# Side-chain replacements in a minibinder against a clostridial winged helix regulator

The target was a winged helix family transcriptional regulator from Clostridia.

Target sequence: MTVKGNKEIEFTFTEFEILLLLAQNAGMVFSKEKIYNIVWKEPYFGDYNIVMSHIRNLRGKIEDNPSKPIYIQTVWGVGYRFNKNLSSGL

Starting binder sequence: QKKKSKKEKEKEEFARKMNRAFMAFVRAFEEESADPSSDDGATIAAKLAALKVIYKILKKAGLLTPELQKYVISAFEAYKKKQ

All structures and outcomes here came from computation, and no affinity was measured.

## I57L

The binder's Ile57, in helix 2, lay against target Phe11 and Ile62. With I57L in place, the target was predicted to be engaged better than by the starting design, and this mutant became the reference. Leu57 touched the same residues. Moving the side chain's branch away from the backbone may have improved the fit, and leucine also suits a helix better.

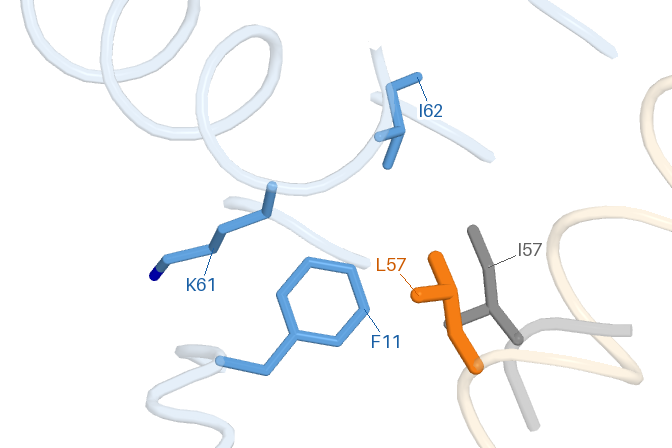
I57L beside target Phe11, Lys61 and Ile62, with the old side chain gray, the new one orange and target residues blue. Dashes in these pictures mark polar contacts in a single prediction; the text counts only contacts that most of the models share.

## F25Y/A28Q

In binder helix 1, Phe25 covered target Leu20, Ala23 and Gln24, while Ala28 only grazed Gln24. Judged against the reference, the mutant's predicted hold was looser. Gln28 formed a hydrogen bond to target Gln24, but Tyr25 lost touch with Ala23. The added hydroxyl may have suited this largely nonpolar patch poorly, although either replacement could have been responsible.

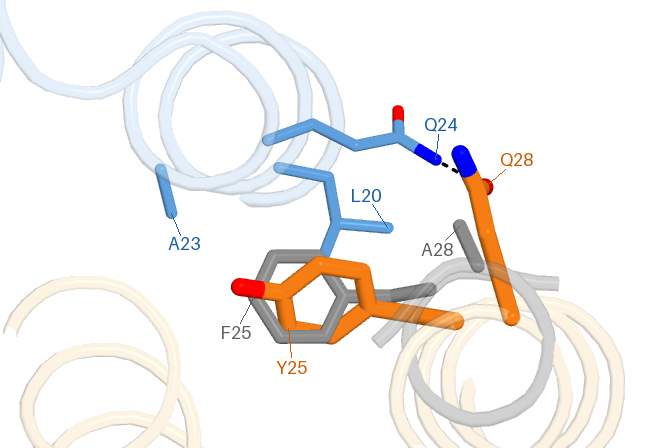
F25Y/A28Q with target Leu20, Ala23 and Gln24.

## A42D/L58M

In binder helix 2, Ala42 hardly reached target Lys84, and Leu58 rested on target Phe16. The A42D/L58M change seemed to help predicted binding, and both replacements were carried forward. Asp42 settled against Lys84, while Met58 kept the Phe16 contact. A negative charge near the lysine and a more flexible chain against the ring were both plausible benefits.

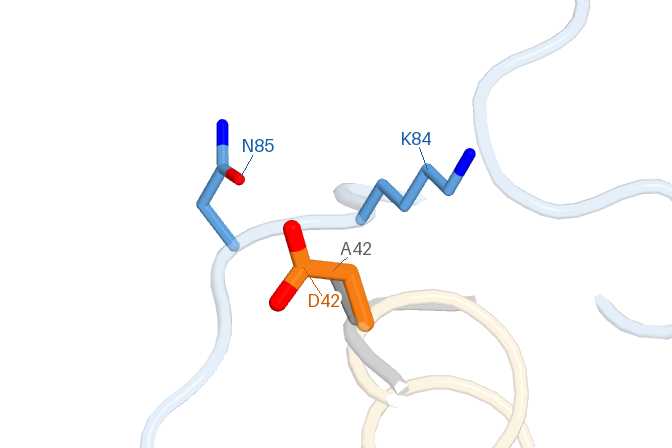
A42D with target Lys84 and Asn85.

## A46G

Ala46, in binder helix 2, sat against target Lys84. Bearing A46G, the binder was predicted to bind much less strongly. Gly46 only brushed target Phe82 and Lys84. Removing the methyl group probably cost a close contact and may also have made the helix less stable.

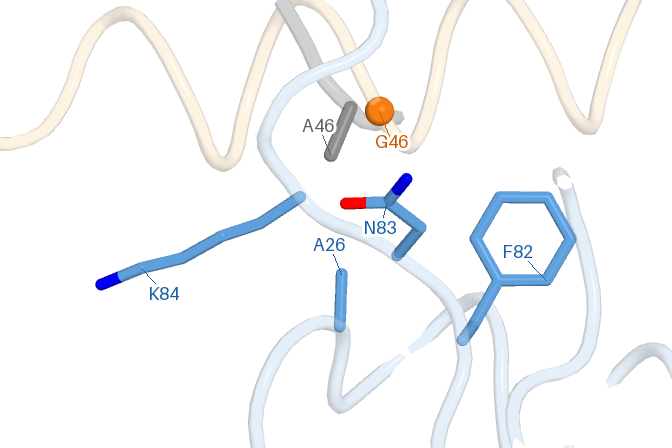
A46G with target Ala26, Phe82, Asn83 and Lys84.

## F25Q/D40Y

Binder Phe25 lay across target Leu20, Ala23 and Gln24, and Asp40, in a binder loop, formed a salt bridge with target Lys84. What followed from F25Q/D40Y was a large impairment of predicted binding. Gln25 hydrogen-bonded to Gln24 but left Ala23, and Tyr40 found no lasting partner. Binder Asp42 also lost Lys84, and binder Lys47 lost its hydrogen bond to the Gln24 backbone. Giving up an aromatic surface and a charge pair together probably outweighed some new packing along helix 2.

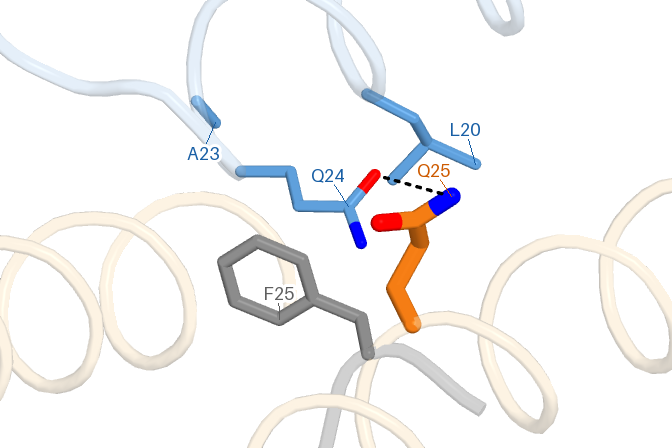
F25Q with target Leu20, Ala23 and Gln24.

## A46L/L57I/K60I

Along binder helix 2, Ala46 touched target Lys84, Leu57 touched Phe11 and Ile62, and Lys60 skimmed Lys7 and Ile9. With A46L/L57I/K60I in place, the modelled target was engaged far worse than by the reference. Leu46 reached target Ala26 as well as Lys84, Ile57 kept the same partners, and Ile60 met Ile9. However, binder Asp40 and Asp42 both lost Lys84. The bulkier residue at 46 may have disturbed that region, and the return to Ile57 undid an earlier gain.

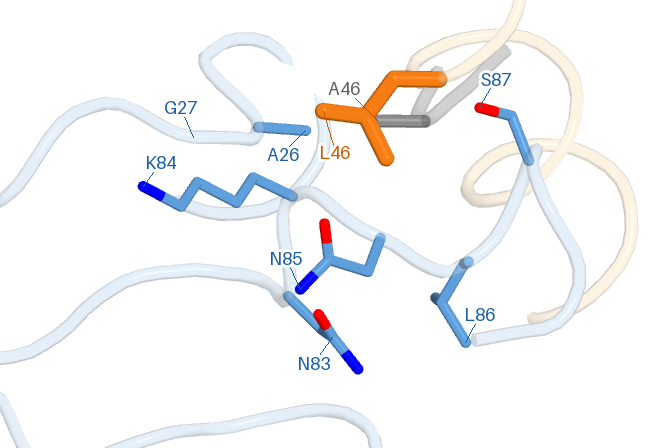
A46L with target Ala26, Gly27 and the stretch from Asn83 to Ser87.

## A50E/M58I

In helix 2, the binder's Ala50 contacted target Phe82 and its Met58 contacted Phe16. Relative to the reference, the predicted hold of A50E/M58I was far looser. No reliable bound arrangement emerged, so new contacts could not be assigned. Burying a charged glutamate in a small nonpolar space was a likely cause, though Ile58 could have contributed.

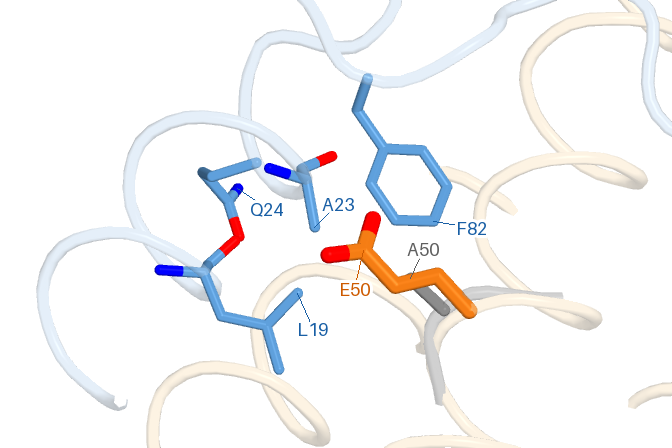
A50E, laid onto the earlier design's pose, with target Leu19, Ala23, Gln24 and Phe82.

## L48I/L57F

Binder Leu48, in helix 2, had no consistent target contact, whereas Leu57 nestled against target Phe11 and Ile62. The L48I/L57F change seemed to hurt in the prediction. Ile48 stayed clear of the target, and Phe57 traded both hydrophobic partners for target Lys61. Binder Lys47 also came away from target Gln24. The ring was probably too large for the space that leucine had filled.

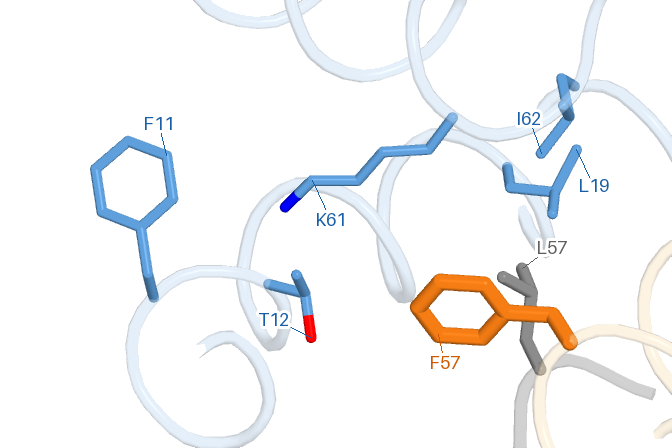
L57F with target Phe11, Leu19, Lys61 and Ile62.

## K17G/M18I/V53Y

In binder helix 1, Lys17 leaned on target Phe13, and Met18 spanned Phe11, Phe13 and Phe16. In helix 2, Val53 met target Ile62 and Tyr71. Carrying K17G/M18I/V53Y, the binder was expected to bind less strongly. Gly17 scarcely touched Phe13 and Ile18 no longer reached Phe11, while Tyr53 kept valine's partners and added a hydrogen bond to the Ile62 backbone. Binder Asp40 and Asp42 lost target Lys84. Thinner coverage of the phenylalanines may have mattered, but no replacement was tested alone.

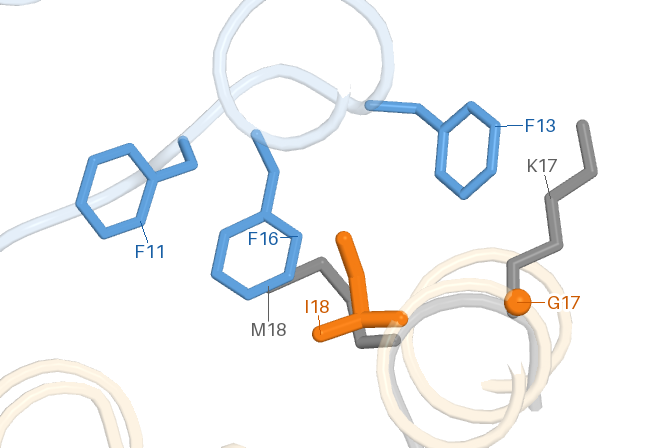
M18I and K17G with target Phe11, Phe13 and Phe16.

## A46S

The methyl group of binder Ala46 rested on target Lys84. The predicted result of A46S was impaired binding. Ser46 kept that contact and added a hydrogen bond to the Lys84 backbone, so the contacts alone did not explain the decline. The bond may not have repaid the cost of taking a hydroxyl out of water. Like glycine, serine also favors a helix less than alanine does.

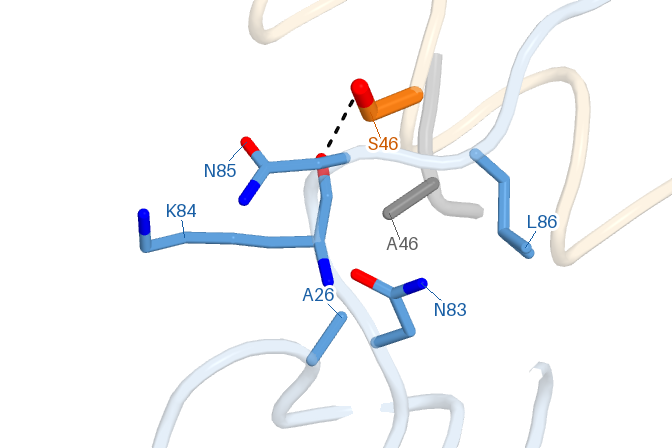
A46S with target Ala26, Asn83, Lys84, Asn85 and Leu86.

## A21K/A49V/G62S

Binder Ala21, in helix 1, touched target Phe13 and Phe16. Ala49, in helix 2, grazed target Leu86, and Gly62, in a binder loop, had no stable partner. With A21K/A49V/G62S in place, the target was predicted to be engaged better, and this mutant became the reference. Lys21 kept both phenylalanines, reached target Leu20 and formed a salt bridge with Glu17. Val49 lay against target Tyr71 and Leu86, Ser62 just reached target Glu8, and binder Lys60 gained a backbone hydrogen bond with target Ile9. Lysine plausibly suited its site by pairing a nonpolar stem with a charged tip, though the gain belonged to the set as a whole.

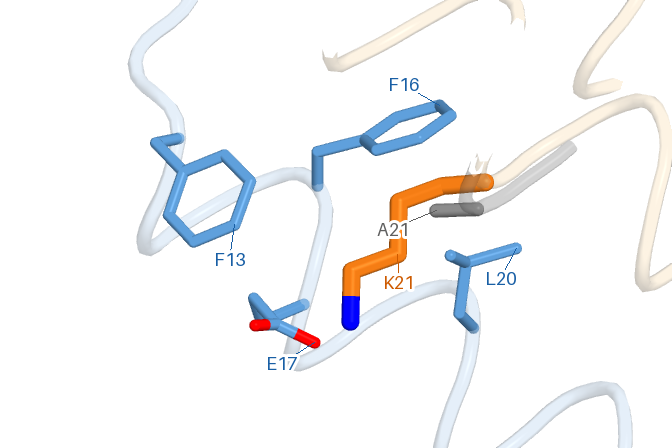
A21K with target Phe13, Phe16, Glu17 and Leu20.

## L48F

In this reference, binder Leu48 touched Leu90 at the end of the target chain. The L48F mutant's computed hold was neither clearly firmer nor looser, and the reference was kept. Phe48 made no persistent contact, and binder Ile54 lost target Phe16. Position 48 appeared to be peripheral to the interface.

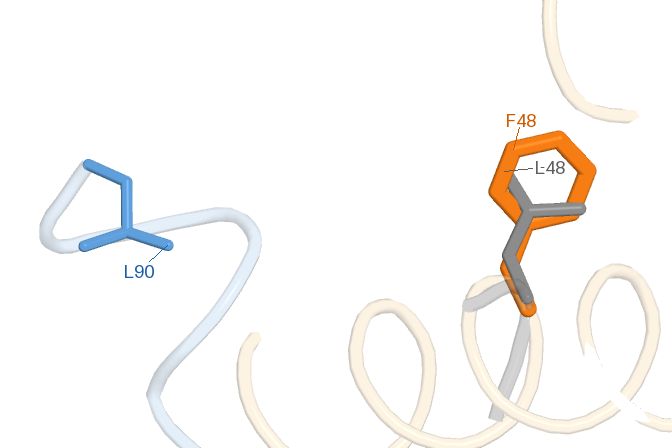
L48F with target Leu90.

## F25I/T43V

Binder Phe25 covered target Leu20, Ala23 and Gln24, and Thr43, in binder helix 2, hydrogen-bonded to target Lys84. The F25I/T43V change seemed to hurt predicted binding badly. Ile25 missed Ala23, as tyrosine and glutamine had. Val43, lacking a hydroxyl, lost its hold on Lys84, and so did binder Asp40 and Asp42. Both the missing ring and the broken polar cluster probably contributed.

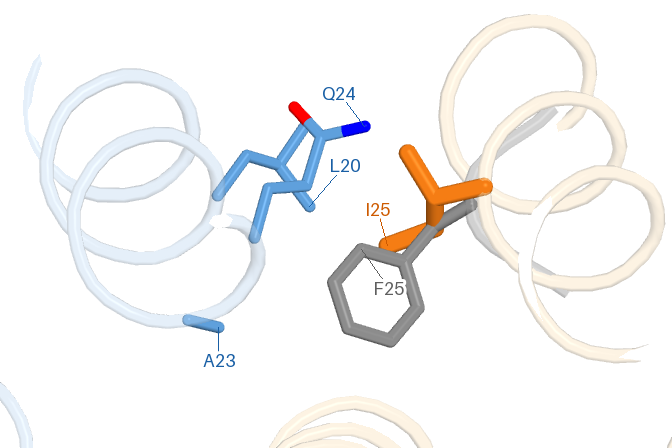
F25I with target Leu20, Ala23 and Gln24.

## K21V/F22V/L57K

Binder Lys21 paired with target Glu17 and lay along Phe13, Phe16 and Leu20. Its neighbor Phe22 brushed target Phe16, and binder Leu57 sat against target Phe11 and Ile62. Bearing K21V/F22V/L57K, the binder was predicted to bind far less strongly. The model gave no trustworthy placement on the target. A charge at the hydrophobic 57 site, the removal of the salt bridge and adjacent helix-disfavoring valines were all possible causes.

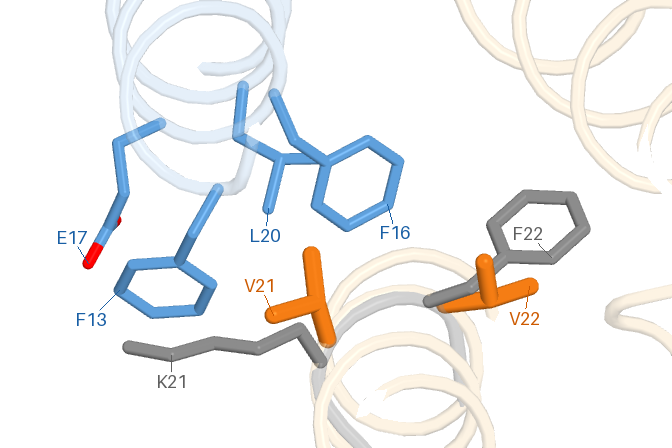
K21V/F22V, laid onto the earlier design's pose, with target Phe13, Phe16, Glu17 and Leu20.

## A50G

The binder's Ala50 pressed against target Ala23 and Phe82. What followed from A50G was an enhancement of predicted binding, and Gly50 was carried forward. It made only slight contact with either residue. Binder Met58 lost target Phe16, and binder Lys60 lost its backbone bond to Ile9, so the contacts did not account for the gain. Removing the methyl may have relieved crowding, which would also fit the outcome of the mutant containing Glu50.

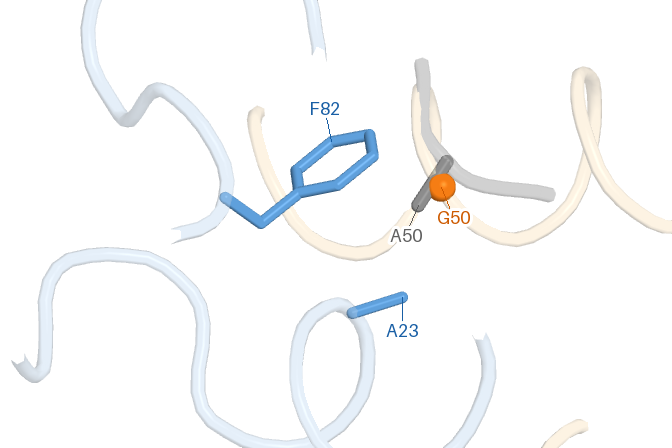
A50G with target Ala23 and Phe82.

## K21G/L57A

Binder Lys21 bridged to target Glu17 across Phe13, Phe16 and Leu20, while Leu57 contacted target Phe11 and Ile62. With K21G/L57A in place, the target was predicted to be engaged far worse than by the reference. Gly21 lost the salt bridge and barely reached Phe16 and Leu20, and Ala57 kept only Phe11. Binder Ile54 also lost target Leu20, and binder Ala61 and Leu63 lost Phe11. Shortening both side chains probably left gaps beneath both helices.

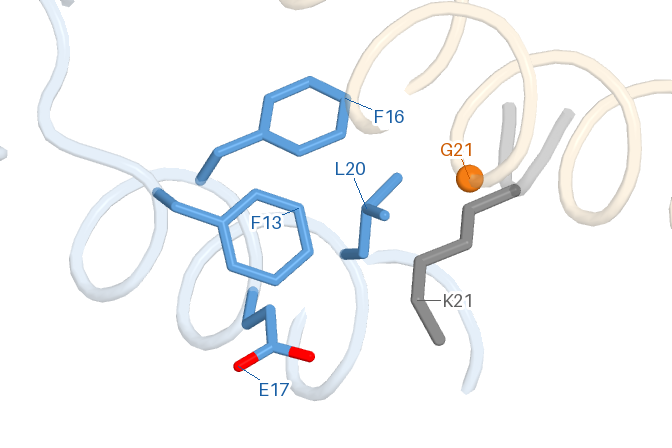
K21G with target Phe13, Phe16, Glu17 and Leu20.

## A45K/V53I

In binder helix 2, Ala45 skimmed target Ser87, and Val53 touched target Ile62 and Tyr71. Judged against the reference, the mutant's predicted hold was firmer, and both replacements were kept. Lys45 had no regular partner, while Ile53 retained valine's contacts and added target Phe82. Elsewhere, binder Phe22 settled onto target Phe16, though binder Val49 lost Phe82 and binder Lys21 lost Phe13 and lay near the like-charged target Lys41. Fuller hydrophobic packing at 53 was the likelier benefit, but it was not isolated.

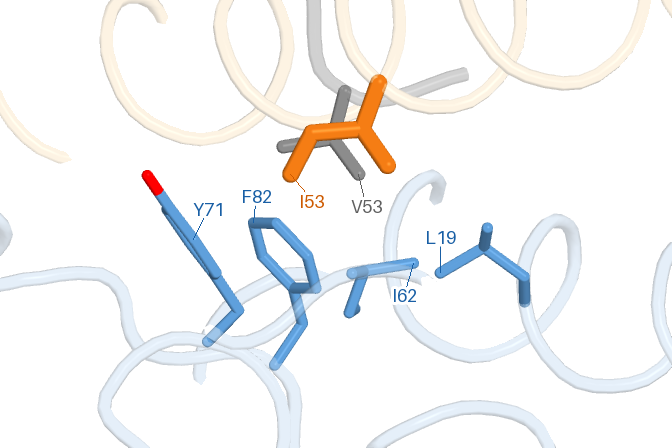
V53I with target Leu19, Ile62, Tyr71 and Phe82.

## The final design

The A45K/V53I mutant was the best design overall. It carried A21K/A42D/A45K/A49V/A50G/V53I/I57L/L58M/G62S, had a confidently modelled interface, and was predicted to bind far better than the starting design.

Final binder sequence: QKKKSKKEKEKEEFARKMNRKFMAFVRAFEEESADPSSDDGDTIKAKLVGLKIIYKLMKKASLLTPELQKYVISAFEAYKKKQ

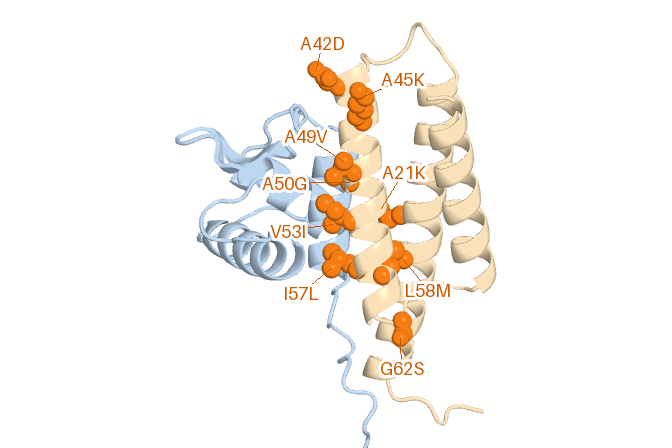
The final complex, with the target pale blue, the binder pale orange and the side chains that differ from the start as orange spheres.

## What the target wants from a binder

The predictions favored broad hydrophobic coverage by both binder helices. In helix 1, Phe14, Lys17, Met18 and Phe22 together covered target Phe11, Phe13 and Phe16, while Phe25 lay over Leu20, Ala23 and Gln24. Every mutant that replaced Phe25 fared worse, though each carried another change. In helix 2, medium-sized nonpolar side chains were favored: Val49 against target Tyr71 and Leu86, Ile53 against Ile62, Tyr71 and Phe82, Ile54 against Phe16, Leu19 and Leu20, and Met58 against Phe11 and Phe16. Binder position 57, facing target Phe11 and Ile62, preferred leucine to isoleucine, and mutants with an aromatic, charged or very short residue there all declined.

Small residues suited binder positions 46 and 50, with alanine preferred at 46 and glycine at 50. Position 48 accepted either leucine or phenylalanine. The favored designs also had complementary charges, with binder Lys21 at target Glu17 and binder Asp40 at target Lys84, and Asp42 and Thr43 lay close to that lysine.

The predictions argued against bulk or charge at the tight sites, against shortening the side chains that covered the target's phenylalanines, and against disturbing the polar group around target Lys84. A new hydrogen bond was not enough in itself, since the mutants that gained one through Gln25, Gln28, Ser46 or Tyr53 were all predicted to bind less well.